A leucine on a loop of the target lay among the binder's aromatic rings, touched from both of its interface helices. The target was a DksA C4-type domain-containing protein from Prosthecobacter, and the binder was an 86-residue minibinder.

Target sequence: MTDTDLSTKYTRVVKTSLGQWVQAMVVKEPLAITPQIHWKGVGRMLPVRALPENVEQARRAALKDRRFFRHCERCNEVRPVSLILEAGVCMDCIHKMQAVAA

Starting design: NSSGSSSALKRRAFAQLKFYTKNFILIIAKNKKKGNAKGVRRARRAVRRFRRKMKAEMRAHGLMTPKEEEEDEAEYRRRLRRALSQ

Predicted starting complex, target first:
Amino acid sequence: MTDTDLSTKYTRVVKTSLGQWVQAMVVKEPLAITPQIHWKGVGRMLPVRALPENVEQARRAALKDRRFFRHCERCNEVRPVSLILEAGVCMDCIHKMQAVAA
Amino acid sequence: NSSGSSSALKRRAFAQLKFYTKNFILIIAKNKKKGNAKGVRRARRAVRRFRRKMKAEMRAHGLMTPKEEEEDEAEYRRRLRRALSQ
């Protein structure tokens, strides 16, 4: 999965009259019956009229923020910290293990 | 009416419990085979914590009877013992 795919899947930009804010996906209880998706701001709020280029730069910086993103120990892809399980493998890896066993 | 919805939720919850339990145990077995003691310890903690939280959630929603819990726990112990003896 490319950085662009991660940018569209695990980050978002919230635009308000006060500015633009890059947010990272945080999944509460990813293994629960009904996981809860939350979004947390990363870095400073950008100006209302921030250029798309500056917003994209902030998205890339967010993907490097280790409070929100880490590499999966198994597939080495960048994943939200909340989707990397205590065993060091991400949710995608867990699901791929089931598919191979089938 | 509403029993059908509750039954579907119960089936999903048990499927989820078994799916992740099975995959954590597979991780334990693979790390044990490789001699990766740290990996075994991490995966054991992960599955214990997952099962504790999942069962608490299932009990809170009335999705697990004591008998069902006993049967699930017995199966989990058998699978875990097998993984650790490799």
């Amino acid at each position: 999965m490319t950085d662009t795919d991660l940018s569209t899947k695990y980050t978002r930009v919230v635009k308000t009259s006060l500015g633009q804010w890059v947010q990272a996906m945080v999944v509460k209880e990813p293994l629960a019956i009904t996981p809860q998706i939350h979004w947390k701001g990363v870095g400073r709020m950008l100006p209302v009229r921030a250029l798309p280029e500056n917003v994209e730069q902030a998205r890339r910086a967010a993907l490097k923020d280790r409070r929100f993103f880490r590499h999966c120990e198994r597939c080495n892809e960048v994943r939200p910290v909340s989707l990397i399980l205590e065993a060091g493998v991400c949710m995608d890896c867990i699901h791929k293990m089931q598919a191979v066993a089938a | 009416n509403s029993s059908g919805s509750s039954s579907a939720l119960k089936r999903r919850a048990f499927a989820q419990l078994k799916f992740y339990t099975k995959n954590f145990i597979l991780i334990i077995a693979k790390n044990k085979k490789k001699g990766n003691a740290k990996g075994v310890r991490r995966a054991r903690r992960a599955v214990r914590r997952f099962r504790r939280k999942m069962k608490a959630e299932m009990r809170a929603h009335g999705l697990m009877t004591p008998k069902e819990e006993e049967e699930d726990e017995a199966e989990y112990r058998r699978r875990l013992r097998r993984a650790l003896s490799q």

That leucine, target Leu31, belonged to a site that also included a helix bearing Ile94, His95 and Met97, and loops carrying the charged Glu29, Glu73, Arg74 and Glu86. All structures and binding outcomes here were computed, and none was tested by experiment. Every mutation was made in the binder, on the best design so far.

## Mutant 1: Ala43→Tyr

Ala43, on the binder's second helix, only grazed target Ala87. In the computational screen, Ala43→Tyr was predicted to weaken binding greatly. No reliable bound arrangement emerged, possibly because there was too little room for a ring.

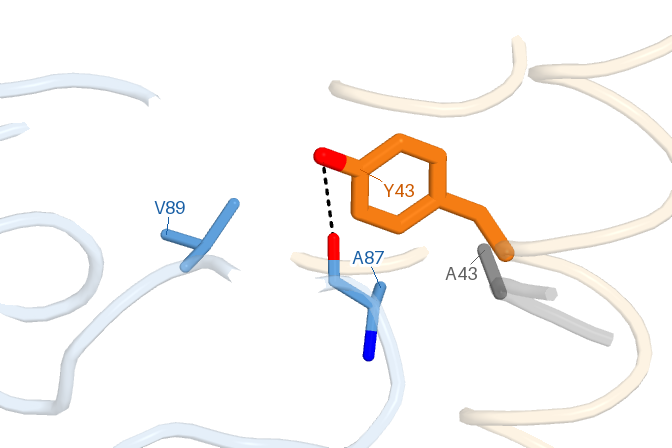
Ala43→Tyr near target Ala87 and Val89, with the old side chain in gray, the new one in orange and target residues in blue. Only one of the repeated predictions is pictured each time, with dashes for its possible hydrogen bonds; a bond that most other predictions lack is treated as absent in the text.

## Mutant 2: Glu57→Gln

Glu57, on the second helix, lay against target Ile33 and hydrogen-bonded to its backbone. Against the starting design, Glu57→Gln gave weaker predicted binding. The complex could not be placed with confidence. Glutamine is similar in size but neutral, so the charge may have mattered.

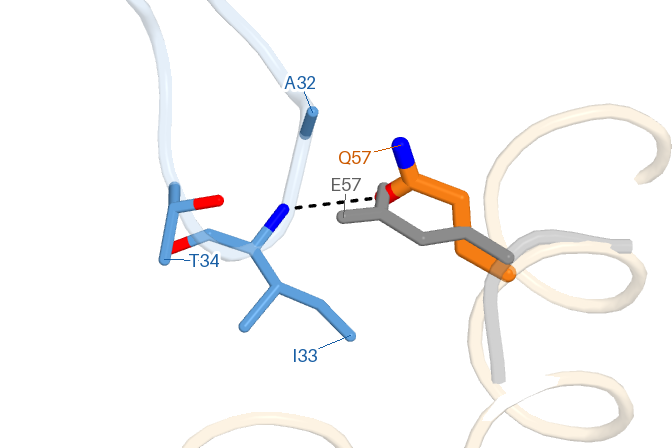
Glu57→Gln beside target Ala32, Ile33 and Thr34.

## Mutant 3: Phe19→Tyr/Ile27→Leu

On the binder's first helix, Phe19 touched target Ile94, His95 and Gln98, while Ile27 touched target Met97. With Phe19→Tyr/Ile27→Leu, modelled binding improved, and both mutations were carried forward.

Tyr19 hydrogen-bonded to target His95, and Leu27 reached target Val89 as well as Met97. Binder Asn23 gained a hydrogen bond to the backbone of target Ile94, although binder Glu57 lost its backbone bond. A closer fit along the target helix seemed likely, but neither mutation could be credited alone.

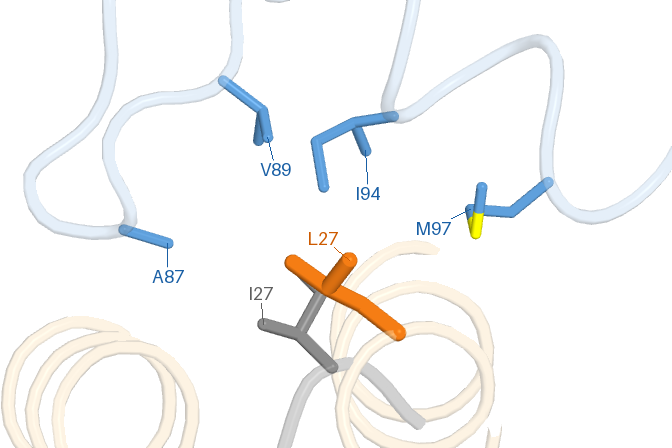
Ile27→Leu among target Ala87, Val89, Ile94 and Met97.

## Mutant 4: Tyr20→Ser

Tyr20, on the first helix, nestled among target Leu31, Met91, Ile94 and His95. The predicted effect of Tyr20→Ser on binding was strongly negative. No dependable complex was found, and serine was probably too small to span the target's loop and helix.

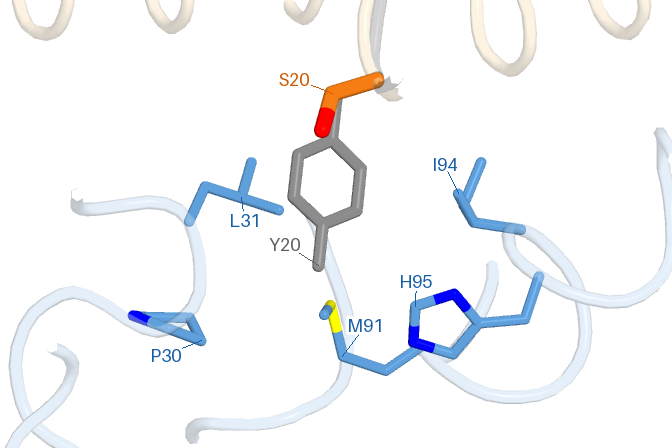
Tyr20→Ser laid onto the earlier design's pose, with target Pro30, Leu31, Met91, Ile94 and His95.

## Mutant 5: Leu9→Trp/Arg42→Asn

Leu9, on the first helix, brushed target Ile33, while Arg42, on the second, formed a salt bridge with target Glu73 and touched Ala87. According to the prediction, this mutant bound far worse than the best design so far. Its placement was uncertain. The missing charge, the bulky tryptophan or both could have been responsible.

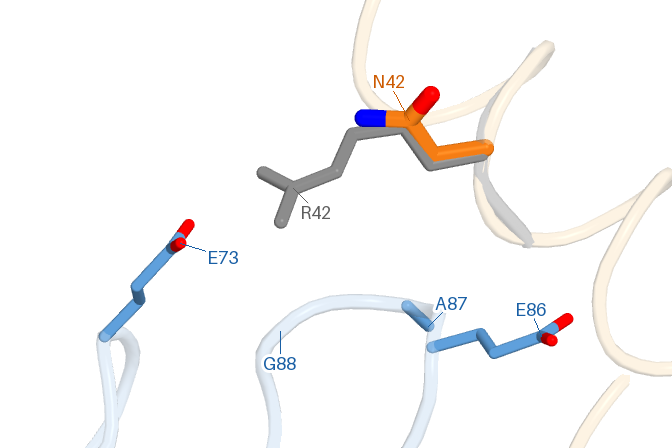
Arg42→Asn laid onto the earlier design's pose, with target Glu73, Glu86, Ala87 and Gly88.

## Mutant 6: Glu57→Pro

Binder Glu57 still rested against target Ile33. Checked in silico, Glu57→Pro looked like a large downgrade. It yielded no trustworthy complex. Proline lacks the backbone hydrogen that helical bonding requires, so it may have distorted the second helix besides removing the charge.

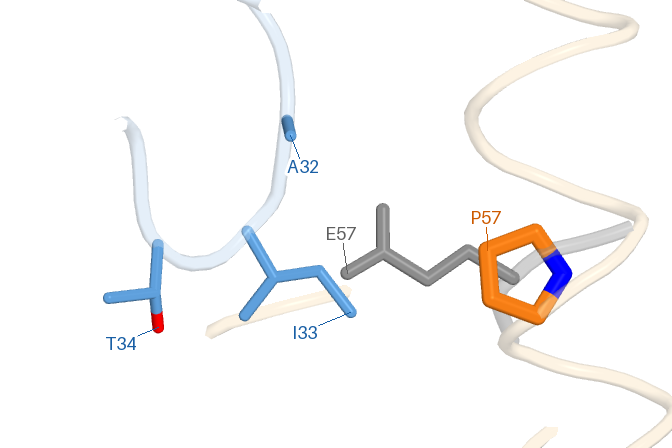
Glu57→Pro laid onto the earlier design's pose, with target Ala32, Ile33 and Thr34.

## Mutant 7: Lys53→His/Glu57→Arg

Binder Lys53 formed a salt bridge with target Glu29, and Glu57, a helical turn away, touched target Ile33. In the screen, Lys53→His/Glu57→Arg was predicted to weaken binding severely. No convincing pose was obtained. A mostly neutral histidine would replace lysine poorly, and arginine reversed the charge at 57, but these effects could not be separated.

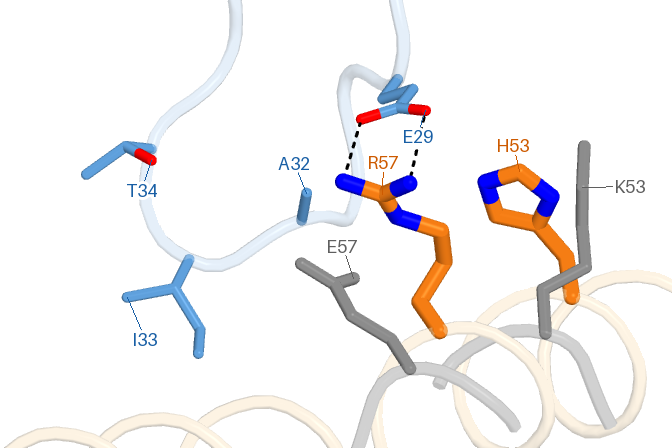
Lys53→His/Glu57→Arg near target Glu29, Ala32, Ile33 and Thr34.

## Mutant 8: Tyr20→Leu

The ring of binder Tyr20 linked target Leu31 to the target helix around Ile94. Compared with the best design so far, Tyr20→Leu was much weaker in predicted binding. The binder could not be positioned reliably, suggesting that a hydrophobic side chain was insufficient without tyrosine's reach and flat shape.

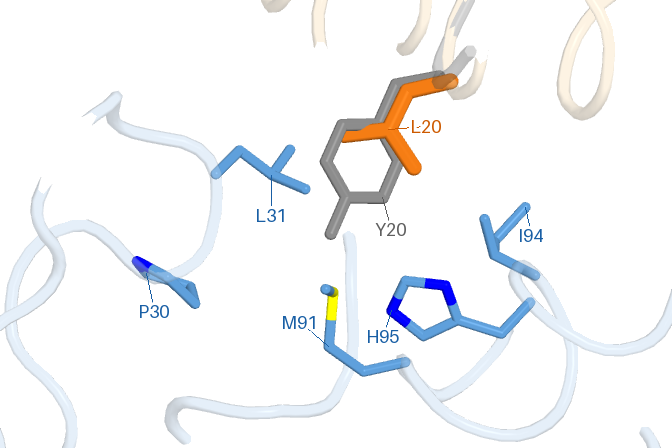
Tyr20→Leu among target Pro30, Leu31, Met91, Ile94 and His95.

## Mutant 9: Tyr20→Gln/Phe50→Gln

Binder Tyr20 and Phe50 met target Leu31 from the first and second helices, respectively. With both changed to glutamine, computed binding suffered badly. No credible complex remained. Polar amides were probably poor partners for the leucine, though the cost at 50 was unclear, since replacing Tyr20 alone had already been so damaging.

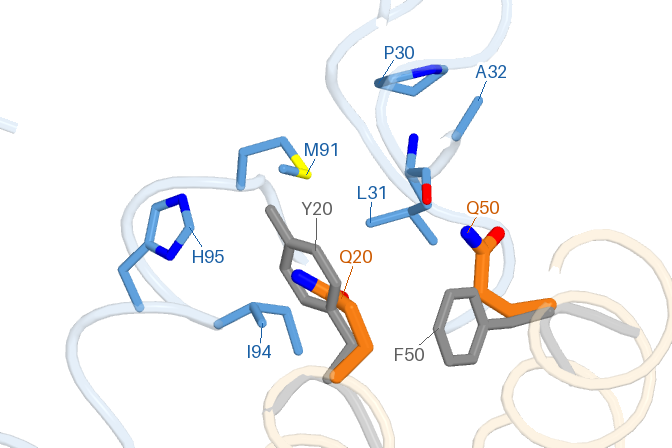
Tyr20→Gln/Phe50→Gln laid onto the earlier design's pose, with target Leu31, Met91, Ile94 and His95.

## Mutant 10: Tyr19→Leu

Binder Tyr19 hydrogen-bonded to target His95 and lay against His95 and Gln98. The predicted effect of Tyr19→Leu was about neutral, and tyrosine was retained. Leu19 touched only target Gln98, while binder Tyr20 picked up a hydrogen bond to target His95. That handover may have offset the loss.

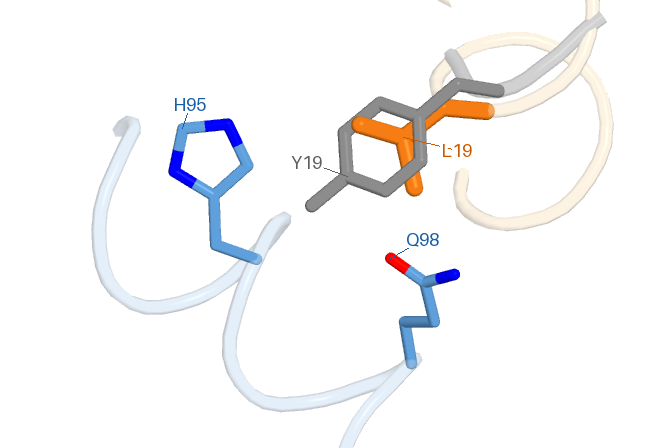
Tyr19→Leu beside target His95 and Gln98.

## Mutant 11: Gln16→His

Gln16, on the first helix, hydrogen-bonded to the backbone of target Leu31 and Ala32. According to the prediction, Gln16→His bound better than the best design so far, and it was carried forward.

His16 kept the bond to target Leu31 and settled against Ala32 and Ile33, while binder Ala13 and Glu57 lost contact with that isoleucine. The ring probably suited this loop by combining a hydrogen-bonding nitrogen with a flat packing surface.

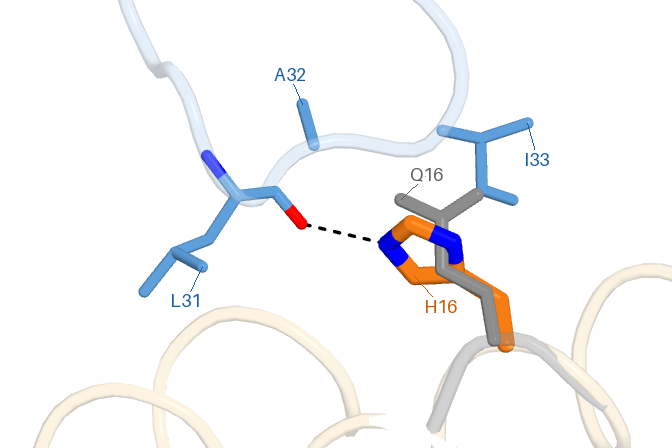
Gln16→His against target Leu31, Ala32 and Ile33.

## Mutant 12: Tyr19→Arg/Arg42→Lys

Binder Tyr19 engaged target His95 and Gln98, and binder Arg42 paired with target Glu73. Checked in silico, Tyr19→Arg/Arg42→Lys looked like a downgrade. Both new side chains only skimmed the target, and the salt bridge was gone, although binder Tyr20 again bonded to target His95. Lysine may have lacked arginine's reach, but the looser contact at 19 could also have contributed.

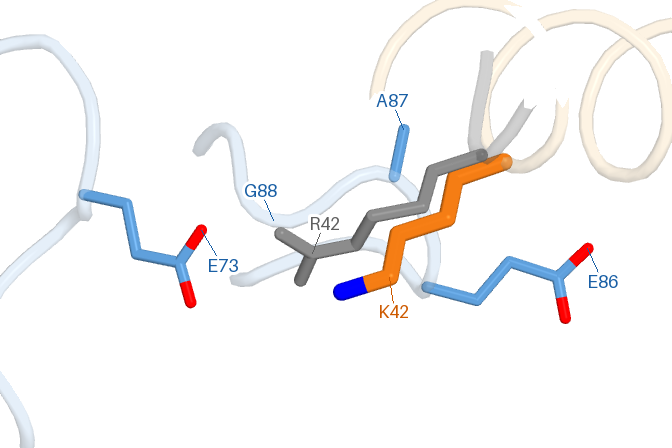
Arg42→Lys near target Glu73, Glu86, Ala87 and Gly88.

## Mutant 13: His16→Val

Binder His16 bonded to the backbone of target Leu31 and touched Ala32 and Ile33. In the screen, His16→Val was predicted to weaken binding sharply. The bound arrangement was unresolved. Valine is short and its side chain cannot hydrogen-bond, which probably left the target backbone without a partner.

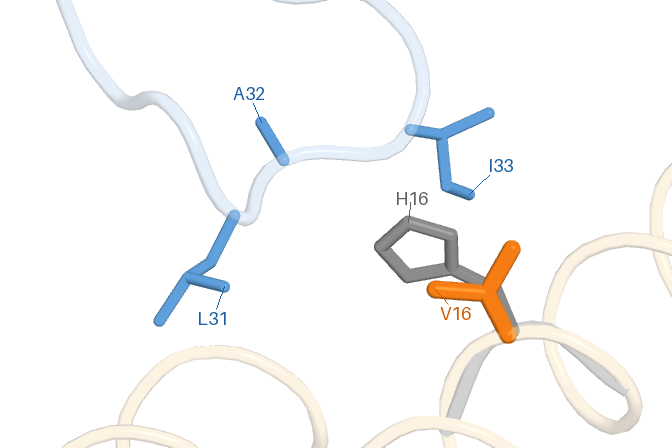
His16→Val laid onto the earlier design's pose, with target Leu31, Ala32 and Ile33.

## Mutant 14: His16→Phe

Binder His16 offered the target's Leu31 loop both a ring and a hydrogen bond. Against the best design so far, His16→Phe gave far weaker predicted binding. No reliable pose emerged. A ring alone seemed insufficient, as phenylalanine is larger and lacks the polar nitrogen shared by histidine and glutamine.

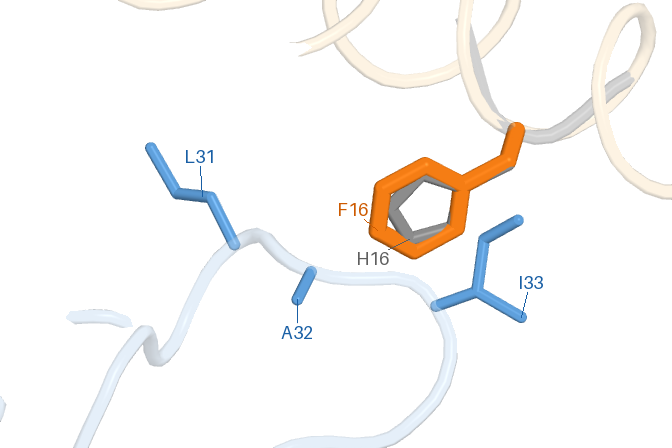
His16→Phe laid onto the earlier design's pose, with target Leu31, Ala32 and Ile33.

## Mutant 15: His16→Glu

The polar partner of binder His16 was the backbone of target Leu31. With His16→Glu, modelled binding suffered heavily. The complex could not be defined with confidence. If that backbone needed a hydrogen-bond donor, histidine and glutamine could supply one, whereas charged glutamate, like valine and phenylalanine, could not.

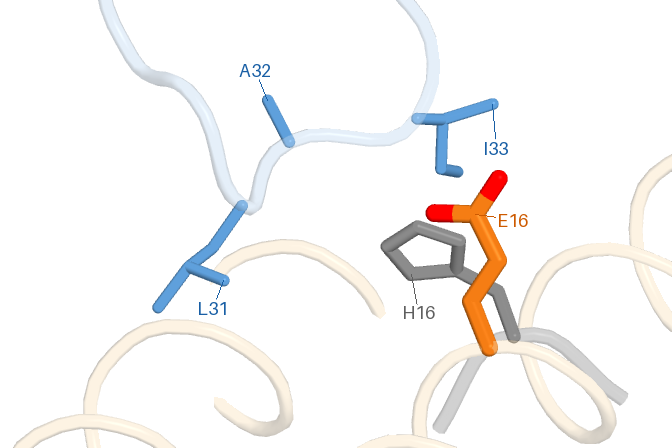
His16→Glu beside target Leu31, Ala32 and Ile33.

## Mutant 16: Asn23→Thr/Phe50→Trp

Asn23, on the first helix, hydrogen-bonded to target Gln98 and the backbone of Ile94, while binder Phe50 touched target Leu31. The computed effect of Asn23→Thr/Phe50→Trp on binding was strongly negative.

Thr23 kept the bond to target Gln98 but lost the backbone bond, and binder Leu26 lost contact with target Met97 and Gln98. Trp50 still met target Leu31. Threonine's shorter reach or tryptophan's bulk may have loosened the fit.

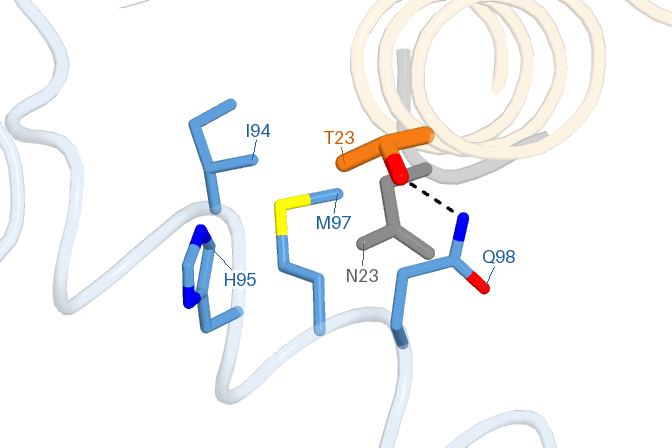
Asn23→Thr among target Ile94, His95, Met97 and Gln98.

## Mutant 17: Lys30→Glu

Lys30, on the binder's first helix, lay against target Arg74, which is also positively charged. According to the prediction, Lys30→Glu bound better than the best design so far, and it was kept. Glu30 formed a salt bridge with target Arg74 and touched Met97, and binder Asn23 regained packing against target Ile94. Turning repulsion into attraction was the likely reason.

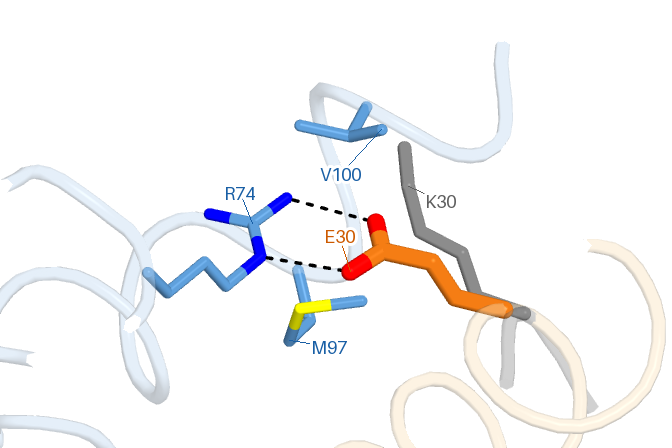
Lys30→Glu near target Arg74, Met97 and Val100.

## The final design and what the predictions favored

The best design overall carried Gln16→His/Phe19→Tyr/Ile27→Leu/Lys30→Glu. It was predicted to bind far better than the start, with a confidently modelled interface.

Final sequence: NSSGSSSALKRRAFAHLKYYTKNFILLIAENKKKGNAKGVRRARRAVRRFRRKMKAEMRAHGLMTPKEEEEDEAEYRRRLRRALSQ

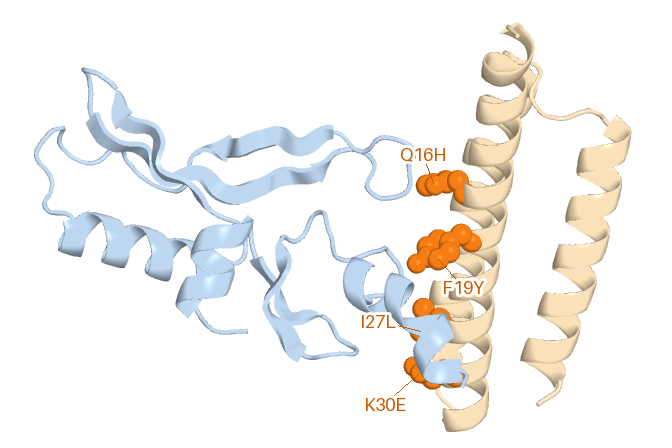
The whole final complex, with the target in pale blue, the binder in pale orange and side chains that differ from the start as orange spheres.

On the binder's first helix, the predictions favored tyrosine at 20, spanning target Leu31 and the target helix, and a hydrogen-bond donor at 16, where histidine was the best residue tried. They also favored an acid at 30, facing target Arg74. Binder position 19 accepted tyrosine or leucine. Binder Asn23, Leu27 and Phe50 supplied further polar and hydrophobic contacts, though each was varied only alongside another mutation.

On the second helix, the favored design met the target's acids with positive side chains: Arg42 with target Glu73, Arg45 and Arg49 with target Glu86, and Lys53 with target Glu29. The predictions argued against shrinking binder Tyr20, placing a nonpolar or acidic residue at 16, adding a large ring at 43, or replacing Glu57 with glutamine or proline.